Antibody replacements against the KH domain of ribosomal protein uS3

The target is the KH type-2 domain of small ribosomal subunit protein uS3 from Spiroplasma citri.

Target sequence: IRKALMKELKGASVSKIEIERTKKEIVIFIRTARVGVVLGQEGKNIAKLVKLVHITIGDRKMEVKINVVEIK

Starting antibody Fv, each chain numbered sequentially: VH: QVQLVQSGAEVKKPGSSVKVSCKASGGSVTYDLISWVRQAPGQGLEYLGYIIFLINKARYNQKFKGRVTITADKSTSTAYMELSSLRSEDTAVYYCARGNILSEGEFGMAYWGQGTMVTVSS VL: DVVMTQSPLSLPVTLGQPASISCRSSQSVVDSDGDTYLYWFQQRPGQSPRRLIYKVSNRSSGVPDRFSGSGSGTDFTLKISRVEAEDVGVYYCMQSQHSPSTFGQGTKLEIK

Predicted complex (target, then binder):
């Protein structure tokens, strides 16, 4: 999961990705200097990230929560 | 059944602020995105910005940065748009539009609110 | 900002005849993922906009199949195969590839 997310977020100035997983949900923390790049226009990049996580774990029913934290 | 209900019409004086609400119904809003678009009388559509409930982060059309604030309250499934330092040219109908970031068929302003008329006059 | 140019701006059509609306973007609206973030909206008189087409050619739920979208790169077309009275209104294209999202000027469809 982490490697796939880092590859997709290349160019977004991501310093750290933290992942917490339970039976029902996965919580991702993305620390970035460029929040707008991580989100994408109308959320298209966040949409790609959620789809990537679902594909990587093979479970479309898993609830995905993403926290984007701006760093300076 | 997805519905968006906006707050009622407002009449404002120049220099004041307005805050328009947009309540989403018909299911969980976790993966929903609310966009804000305005339309001056007899004119076309103009994009203001968006917010994603999942991450609670807003992004703005740079034209309005500094005057527009977009927020969301996931517990009430409601998004808000606040426009400050109002001018007569801000007189418009303000729309919210809802998309879902997981659904291809609902991605990109798939459902629209009824609109909120904001009139700025002295 | 990406400029979206529609033509014609006014489109009188006889009932039952086809209609075609052009939309050109000042930059490519194709993403590196292969998707093209180009949309069409309809606004009937006195109503909110309604999305007709997403990502160039996909009809939104409940949109009649007489509406179709096509195009690539920077040139896009909305077609109505047989215009009905309920199709009166203003049609907008929109791109969502580049920040900010931008709309065309609108095309007013009228029955003559």
């Amino acid at each position: 999961i982490r490697k796939a997310l880092m590859k997709e977020l290349k160019g977004a100035s991501v310093s750290k990705i933290e992942i917490e997983r339970t039976k029902k949900e996965i919580v991702i923390f993305i620390r970035t200097a460029r929040v707008g790049v991580v989100l994408g226009q109308e959320g298209k990049n966040i949409a790609k990230l959620v789809k990537l996580v679902h594909i990587t774990i093979g479970d479309r029913k898993m609830e995905v929560k993403i926290n984007v934290v701006e760093i300076k | 059944q997805v519905q968006l209900v906006q707050s009622g019409a407002e009449v404002k004086k120049p220099g004041s602020s307005v805050k328009v609400s947009c309540k989403a119904s018909g299911g969980s809003v976790t993966y929903d995105l609310i966009s804000w678009v305005r339309q001056a009388p007899g004119q076309g559509l103009e994009y203001l910005g968006y917010i994603i409930f999942l991450i609670n982060k807003a992004r703005y059309n740079q034209k309005f940065k500094g005057r527009v604030t977009i927020t969301a309250d996931k517990s009430t499934s409601t998004a808000y748009m606040e426009l400050s330092s109002l001018r007569s040219e801000d007189t418009a109908v303000y729309y919210c539009a809802r998309g879902n970031i997981l659904s291809e068929g609902e991605f990109g302003m798939a459902y629209w609110g009824q609109g909120t008329m904001v009139t700025v006059s002295s | 900002d990406v400029v979206m140019t529609q033509s014609p701006l006014s489109l009188p059509v006889t009932l039952g005849q086809p209609a075609s609306i052009s939309c050109r973007s000042s930059q490519s609206v194709v993403d590196s993922d292969g998707d093209t973030y180009l949309y069409w909206f309809q606004q009937r008189p006195g109503q909110s906009p309604r999305r007709l087409i997403y990502k160039v050619s996909n009809r939104s739920s409940g949109v009649p199949d007489r509406f179709s979208g096509s195009g690539s790169g920077t040139d896009f077309t909305l077609k109505i195969s047989r215009v009905e009275a309920e199709d009166v209104g203003v049609y907008y294209c929109m791109q969502s590839q580049h920040s900010p999202s931008t709309f065309g000027q609108g095309t007013k469809l009228e029955i003559k």

All structures and binding outcomes here are model predictions, so experiments might show otherwise.

Problem 1. Does light-chain S96N, in CDR-L3, confer improved recognition of the target?

Solution. Yes, predicted recognition improves, and this variant becomes the parent, the design on which further replacements are made. Serine only grazes the target, whereas the longer asparagine rests against target Glu42 and hydrogen-bonds to it. It also makes a backbone hydrogen bond with target Lys44.

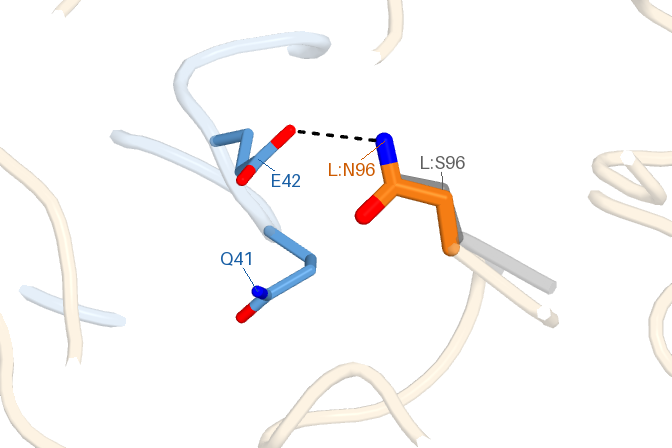
Light-chain S96N, with the old side chain gray, the new one orange, and target Gln41 and Glu42 blue. Dashes in these pictures mark polar contacts in a single prediction; a bond that most other predictions lack is treated as absent in the text.

Problem 2. True or false: compared with the parent, light-chain D33Y, in CDR-L1, changes binding very little.

Solution. False; predicted binding deteriorates, so aspartate stays. Tyrosine still lies against target Lys48 and adds a hydrogen bond to target Glu8, but that apparently cannot repay the lost salt bridge to Lys48.

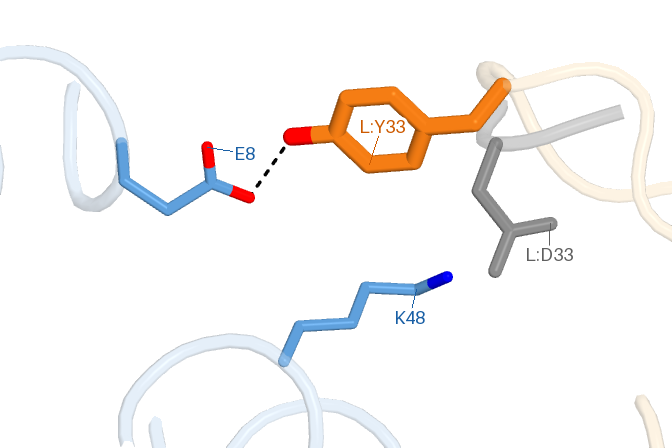
Light-chain D33Y with target Glu8 and Lys48.

Problem 3. I only have budget for variants that improve binding. Does heavy-chain I55G, in CDR-H2, qualify?

Solution. It qualifies; predicted binding goes up, and glycine is carried forward. Isoleucine's contacts with target Leu39 and Ile66 disappear, as do hydrogen bonds from heavy-chain Ser35 and Tyr47. In exchange, heavy-chain Tyr31 and Tyr50 bond to the target backbone at Ile66 and Glu42, respectively. Removing bulk may let the loop settle differently.

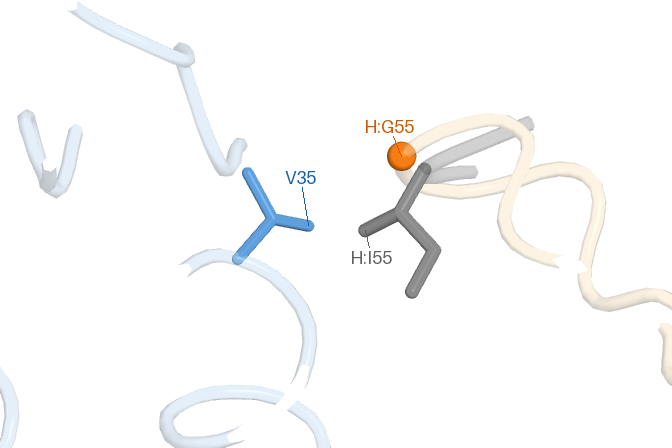
Heavy-chain I55G near target Val35, with the old binder laid onto the new pose.

Problem 4. Does heavy-chain Y50A, in CDR-H2, improve recognition of the target?

Solution. No, predicted recognition worsens, and tyrosine stays. It presses against target Glu42 and hydrogen-bonds to that residue's backbone, while alanine seems too short to keep any lasting contact. Heavy-chain Phe107 and light-chain Asn96 also stop packing against Glu42.

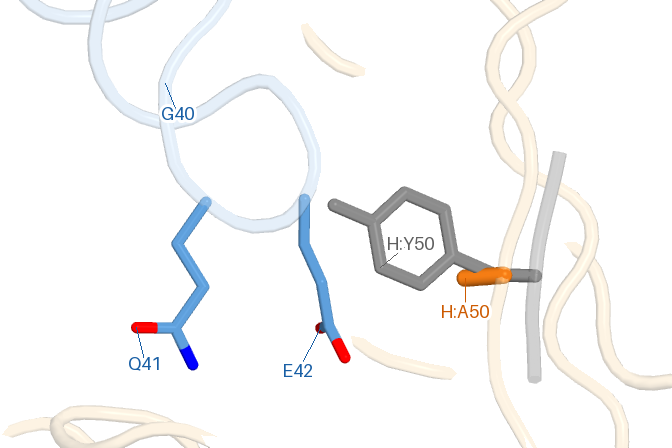
Heavy-chain Y50A with target Gly40, Gln41 and Glu42.

Problem 5. True or false: light-chain Y37Q, in CDR-L1, changes the parent's binding very little.

Solution. True, as predicted, so the parent stands. Glutamine only brushes target Lys44, where the ring lies snugly, and light-chain Asn96 and Gln97 lose their hydrogen bonds to that lysine. A salt bridge to it from light-chain Asp31 may compensate.

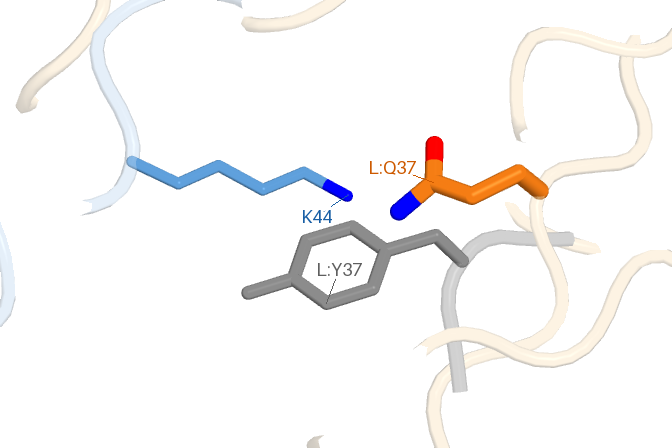
Light-chain Y37Q with target Lys44.

Problem 6. My budget covers only improved binders. Does heavy-chain I52L, in CDR-H2, qualify?

Solution. It doesn't; predicted binding is flat, and isoleucine stays. Isoleucine touches target Glu42, whereas leucine touches target Leu39. These equally sized hydrophobic side chains appear to trade one contact for another of similar worth.

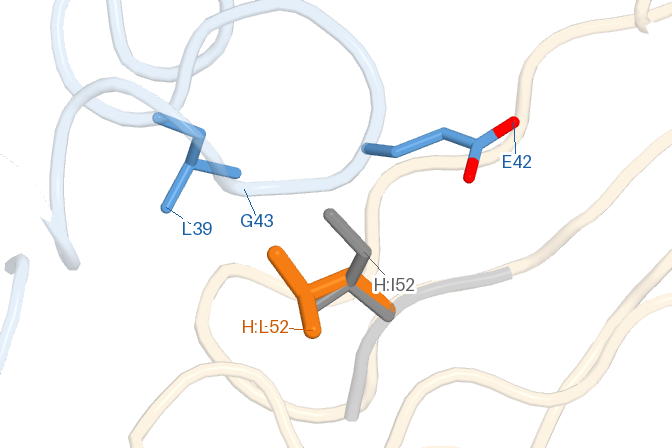
Heavy-chain I52L with target Leu39, Glu42 and Gly43.

Problem 7. Does light-chain S32Q, in CDR-L1, confer improved recognition?

Solution. No; predicted recognition is essentially unaffected, and the parent is kept. Serine only skims target Lys48 and glutamine finds no lasting partner, suggesting that this position contributes little.

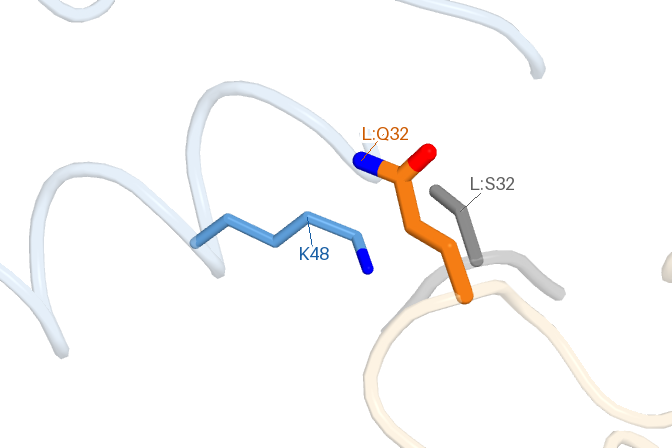
Light-chain S32Q with target Lys48.

Problem 8. True or false: light-chain N96S, which restores the starting serine, changes the parent's binding very little.

Solution. True; predicted binding is about the same, and asparagine remains. Serine now makes the same hydrogen bonds as asparagine with target Glu42 and Lys44. The rearrangement accompanying heavy-chain I55G may have removed asparagine's earlier advantage.

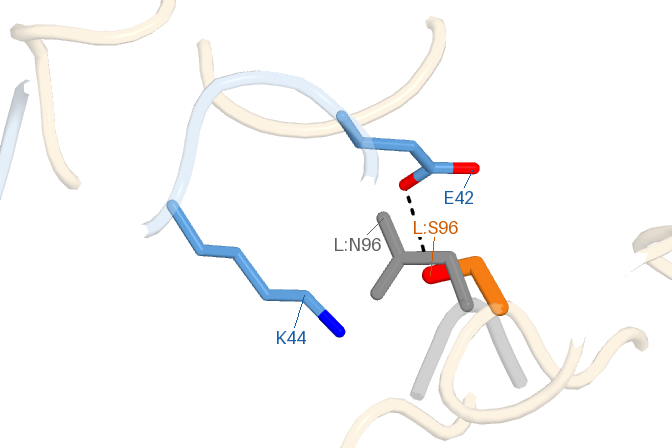
Light-chain N96S with target Glu42 and Lys44.

Problem 9. I can only afford variants that improve binding. Does heavy-chain L102A, in CDR-H3, qualify?

Solution. It doesn't; predicted binding goes down, so leucine stays. Leucine covers target Ile46, Ala47 and Val50, a hydrophobic patch on a helix. Alanine loses touch with the patch, which probably explains the decline.

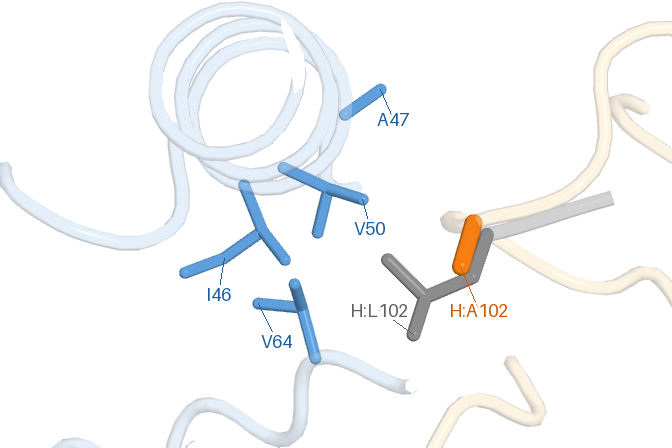
Heavy-chain L102A with target Ile46, Ala47, Val50 and Val64.

Problem 10. Does heavy-chain E104T/light-chain N96S, spanning CDR-H3 and CDR-L3, improve recognition?

Solution. No; predicted recognition hardly changes, and neither replacement is kept. Heavy-chain position 104 has no stable target contact with either side chain. Light-chain Ser96 preserves the hydrogen bonds with target Glu42 and Lys44 and adds a backbone bond with Gln41, while some CDR-H3 packing is lost.

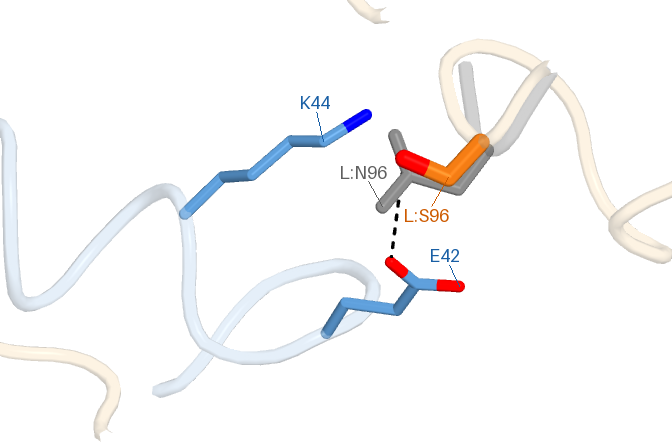
Light-chain N96S with target Glu42 and Lys44.

Problem 11. True or false: compared with the parent, light-chain N96D/S101R, in CDR-L3, changes binding very little.

Solution. False; predicted binding deteriorates, and the pair is dropped. Arginine replaces serine's hydrogen bond to target Glu42 with a salt bridge, but aspartate puts a negative charge beside that glutamate in place of asparagine's hydrogen bond. Repulsion or arginine's bulk could be responsible; this trial cannot separate them.

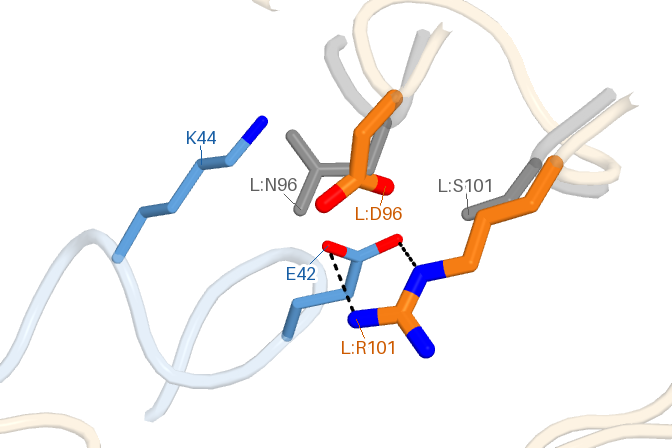
Light-chain N96D/S101R with target Glu42 and Lys44.

Problem 12. I only have budget for improved binding. Does light-chain S101E, in CDR-L3, qualify?

Solution. It qualifies; predicted binding goes up, and glutamate joins the parent. Serine's hydrogen bond to target Glu42 gives way to one with target Gln41, which also gains a bond from heavy-chain Arg59. The new glutamate lies against Glu42 despite their like charges, so the added bonding and packing may outweigh repulsion.

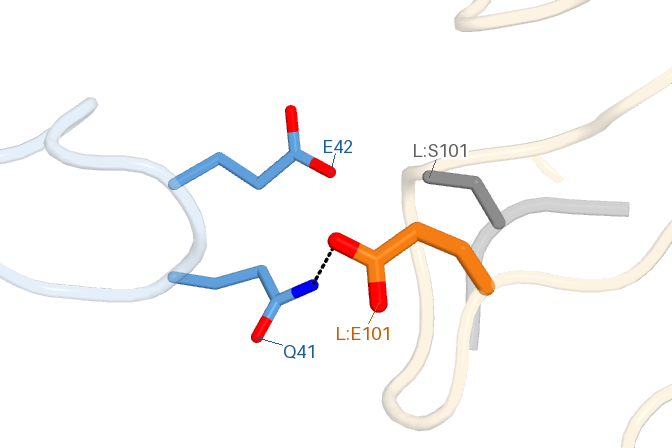
Light-chain S101E with target Gln41 and Glu42.

Problem 13. Does heavy-chain K57Y/light-chain N96S, spanning CDR-H2 and CDR-L3, confer improved recognition?

Solution. Yes, predicted recognition improves, and both replacements are carried forward. Tyrosine meets target Val35, Gly36 and Leu39 just as lysine does, though a ring may suit this nonpolar surface better. Serine exchanges asparagine's contacts with target Glu42 and Lys44 for a backbone hydrogen bond with Gln41. Neither replacement is tested alone on this parent, so neither earns sole credit.

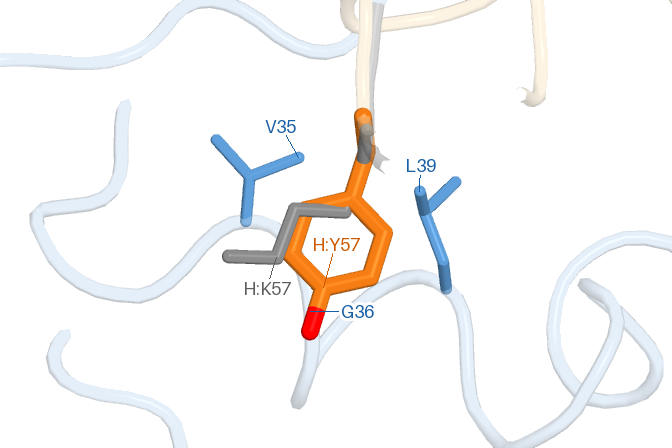
Heavy-chain K57Y with target Val35, Gly36 and Leu39.

Problem 14. True or false: heavy-chain I101H, in CDR-H3, changes the parent's binding very little.

Solution. False; predicted binding deteriorates sharply, and isoleucine stays. Histidine keeps the contacts with target Gly43 and Ile46 and adds a hydrogen bond to the Glu42 backbone, while light-chain Gln97 loses its bond to target Lys44. A polar ring may fit poorly here, but the contacts do not explain so large a drop.

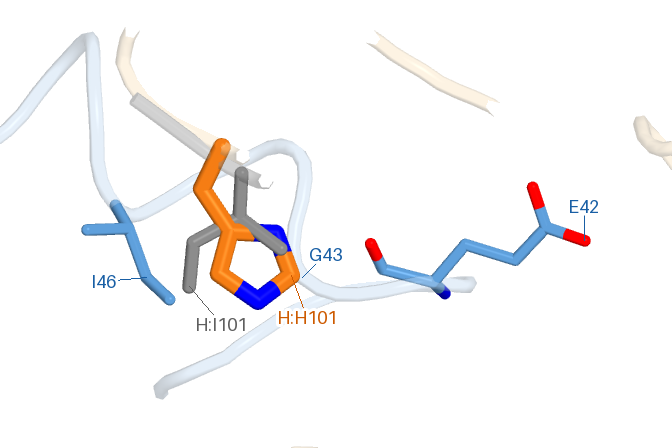
Heavy-chain I101H with target Glu42, Gly43 and Ile46.

Problem 15. My budget allows only variants that bind better. Does heavy-chain L54T, in CDR-H2, qualify?

Solution. It doesn't; predicted binding goes down, so leucine stays. Leucine nestles among target Leu39, Ile46, Asn67 and Val68. The smaller, polar threonine instead hydrogen-bonds to the Val68 backbone, apparently a poor exchange for that packing.

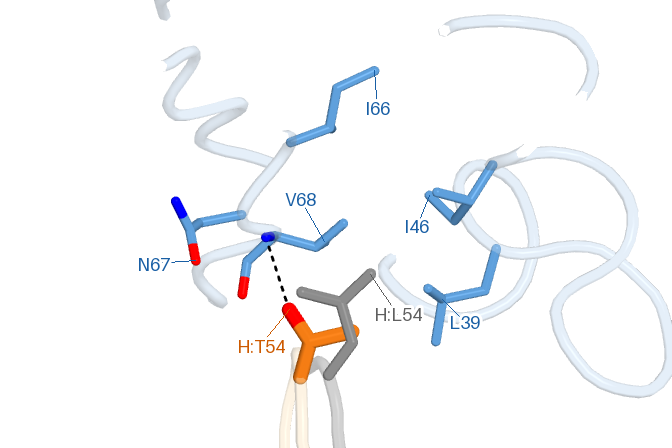
Heavy-chain L54T with target Leu39, Ile46, Ile66, Asn67 and Val68.

The best design comes from trial 13 and carries heavy-chain I55G/K57Y and light-chain S101E, with light-chain position 96 back at serine. It is predicted to bind far better than the starting antibody, and its interface is modelled with confidence.

Final sequence: VH: QVQLVQSGAEVKKPGSSVKVSCKASGGSVTYDLISWVRQAPGQGLEYLGYIIFLGNYARYNQKFKGRVTITADKSTSTAYMELSSLRSEDTAVYYCARGNILSEGEFGMAYWGQGTMVTVSS VL: DVVMTQSPLSLPVTLGQPASISCRSSQSVVDSDGDTYLYWFQQRPGQSPRRLIYKVSNRSSGVPDRFSGSGSGTDFTLKISRVEAEDVGVYYCMQSQHSPETFGQGTKLEIK

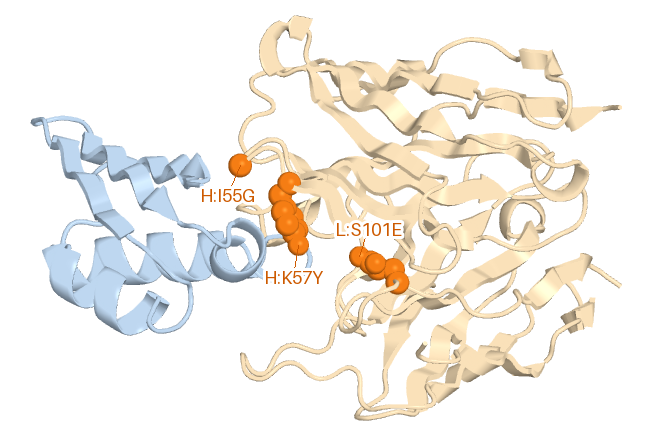
The final complex, with the target pale blue, the binder pale orange, and side chains that differ from the start as orange spheres.

The predictions favor hydrophobic side chains around target Ile46, supplied by heavy-chain Leu54, Ile101 and Leu102. They also favor glycine over isoleucine at heavy-chain position 55, and heavy-chain Tyr57 over the target's Val35 to Leu39 surface, at least together with light-chain Ser96. At the target's Gln41 and Glu42 loop, they favor side chains that both pack and hydrogen-bond, namely heavy-chain Tyr50 and light-chain Glu101. Target Lys44 and Lys48 are met by acidic partners, light-chain Asp31 and Asp33, of which only Asp33 is tested.

The same predictions argue against trimming heavy-chain Tyr50 or Leu102 to alanine, trading light-chain Asp33 for tyrosine, or pairing light-chain Asp96 with Arg101. They also disfavor threonine at heavy-chain position 54 and especially histidine at heavy-chain position 101, even though each brings a new hydrogen bond.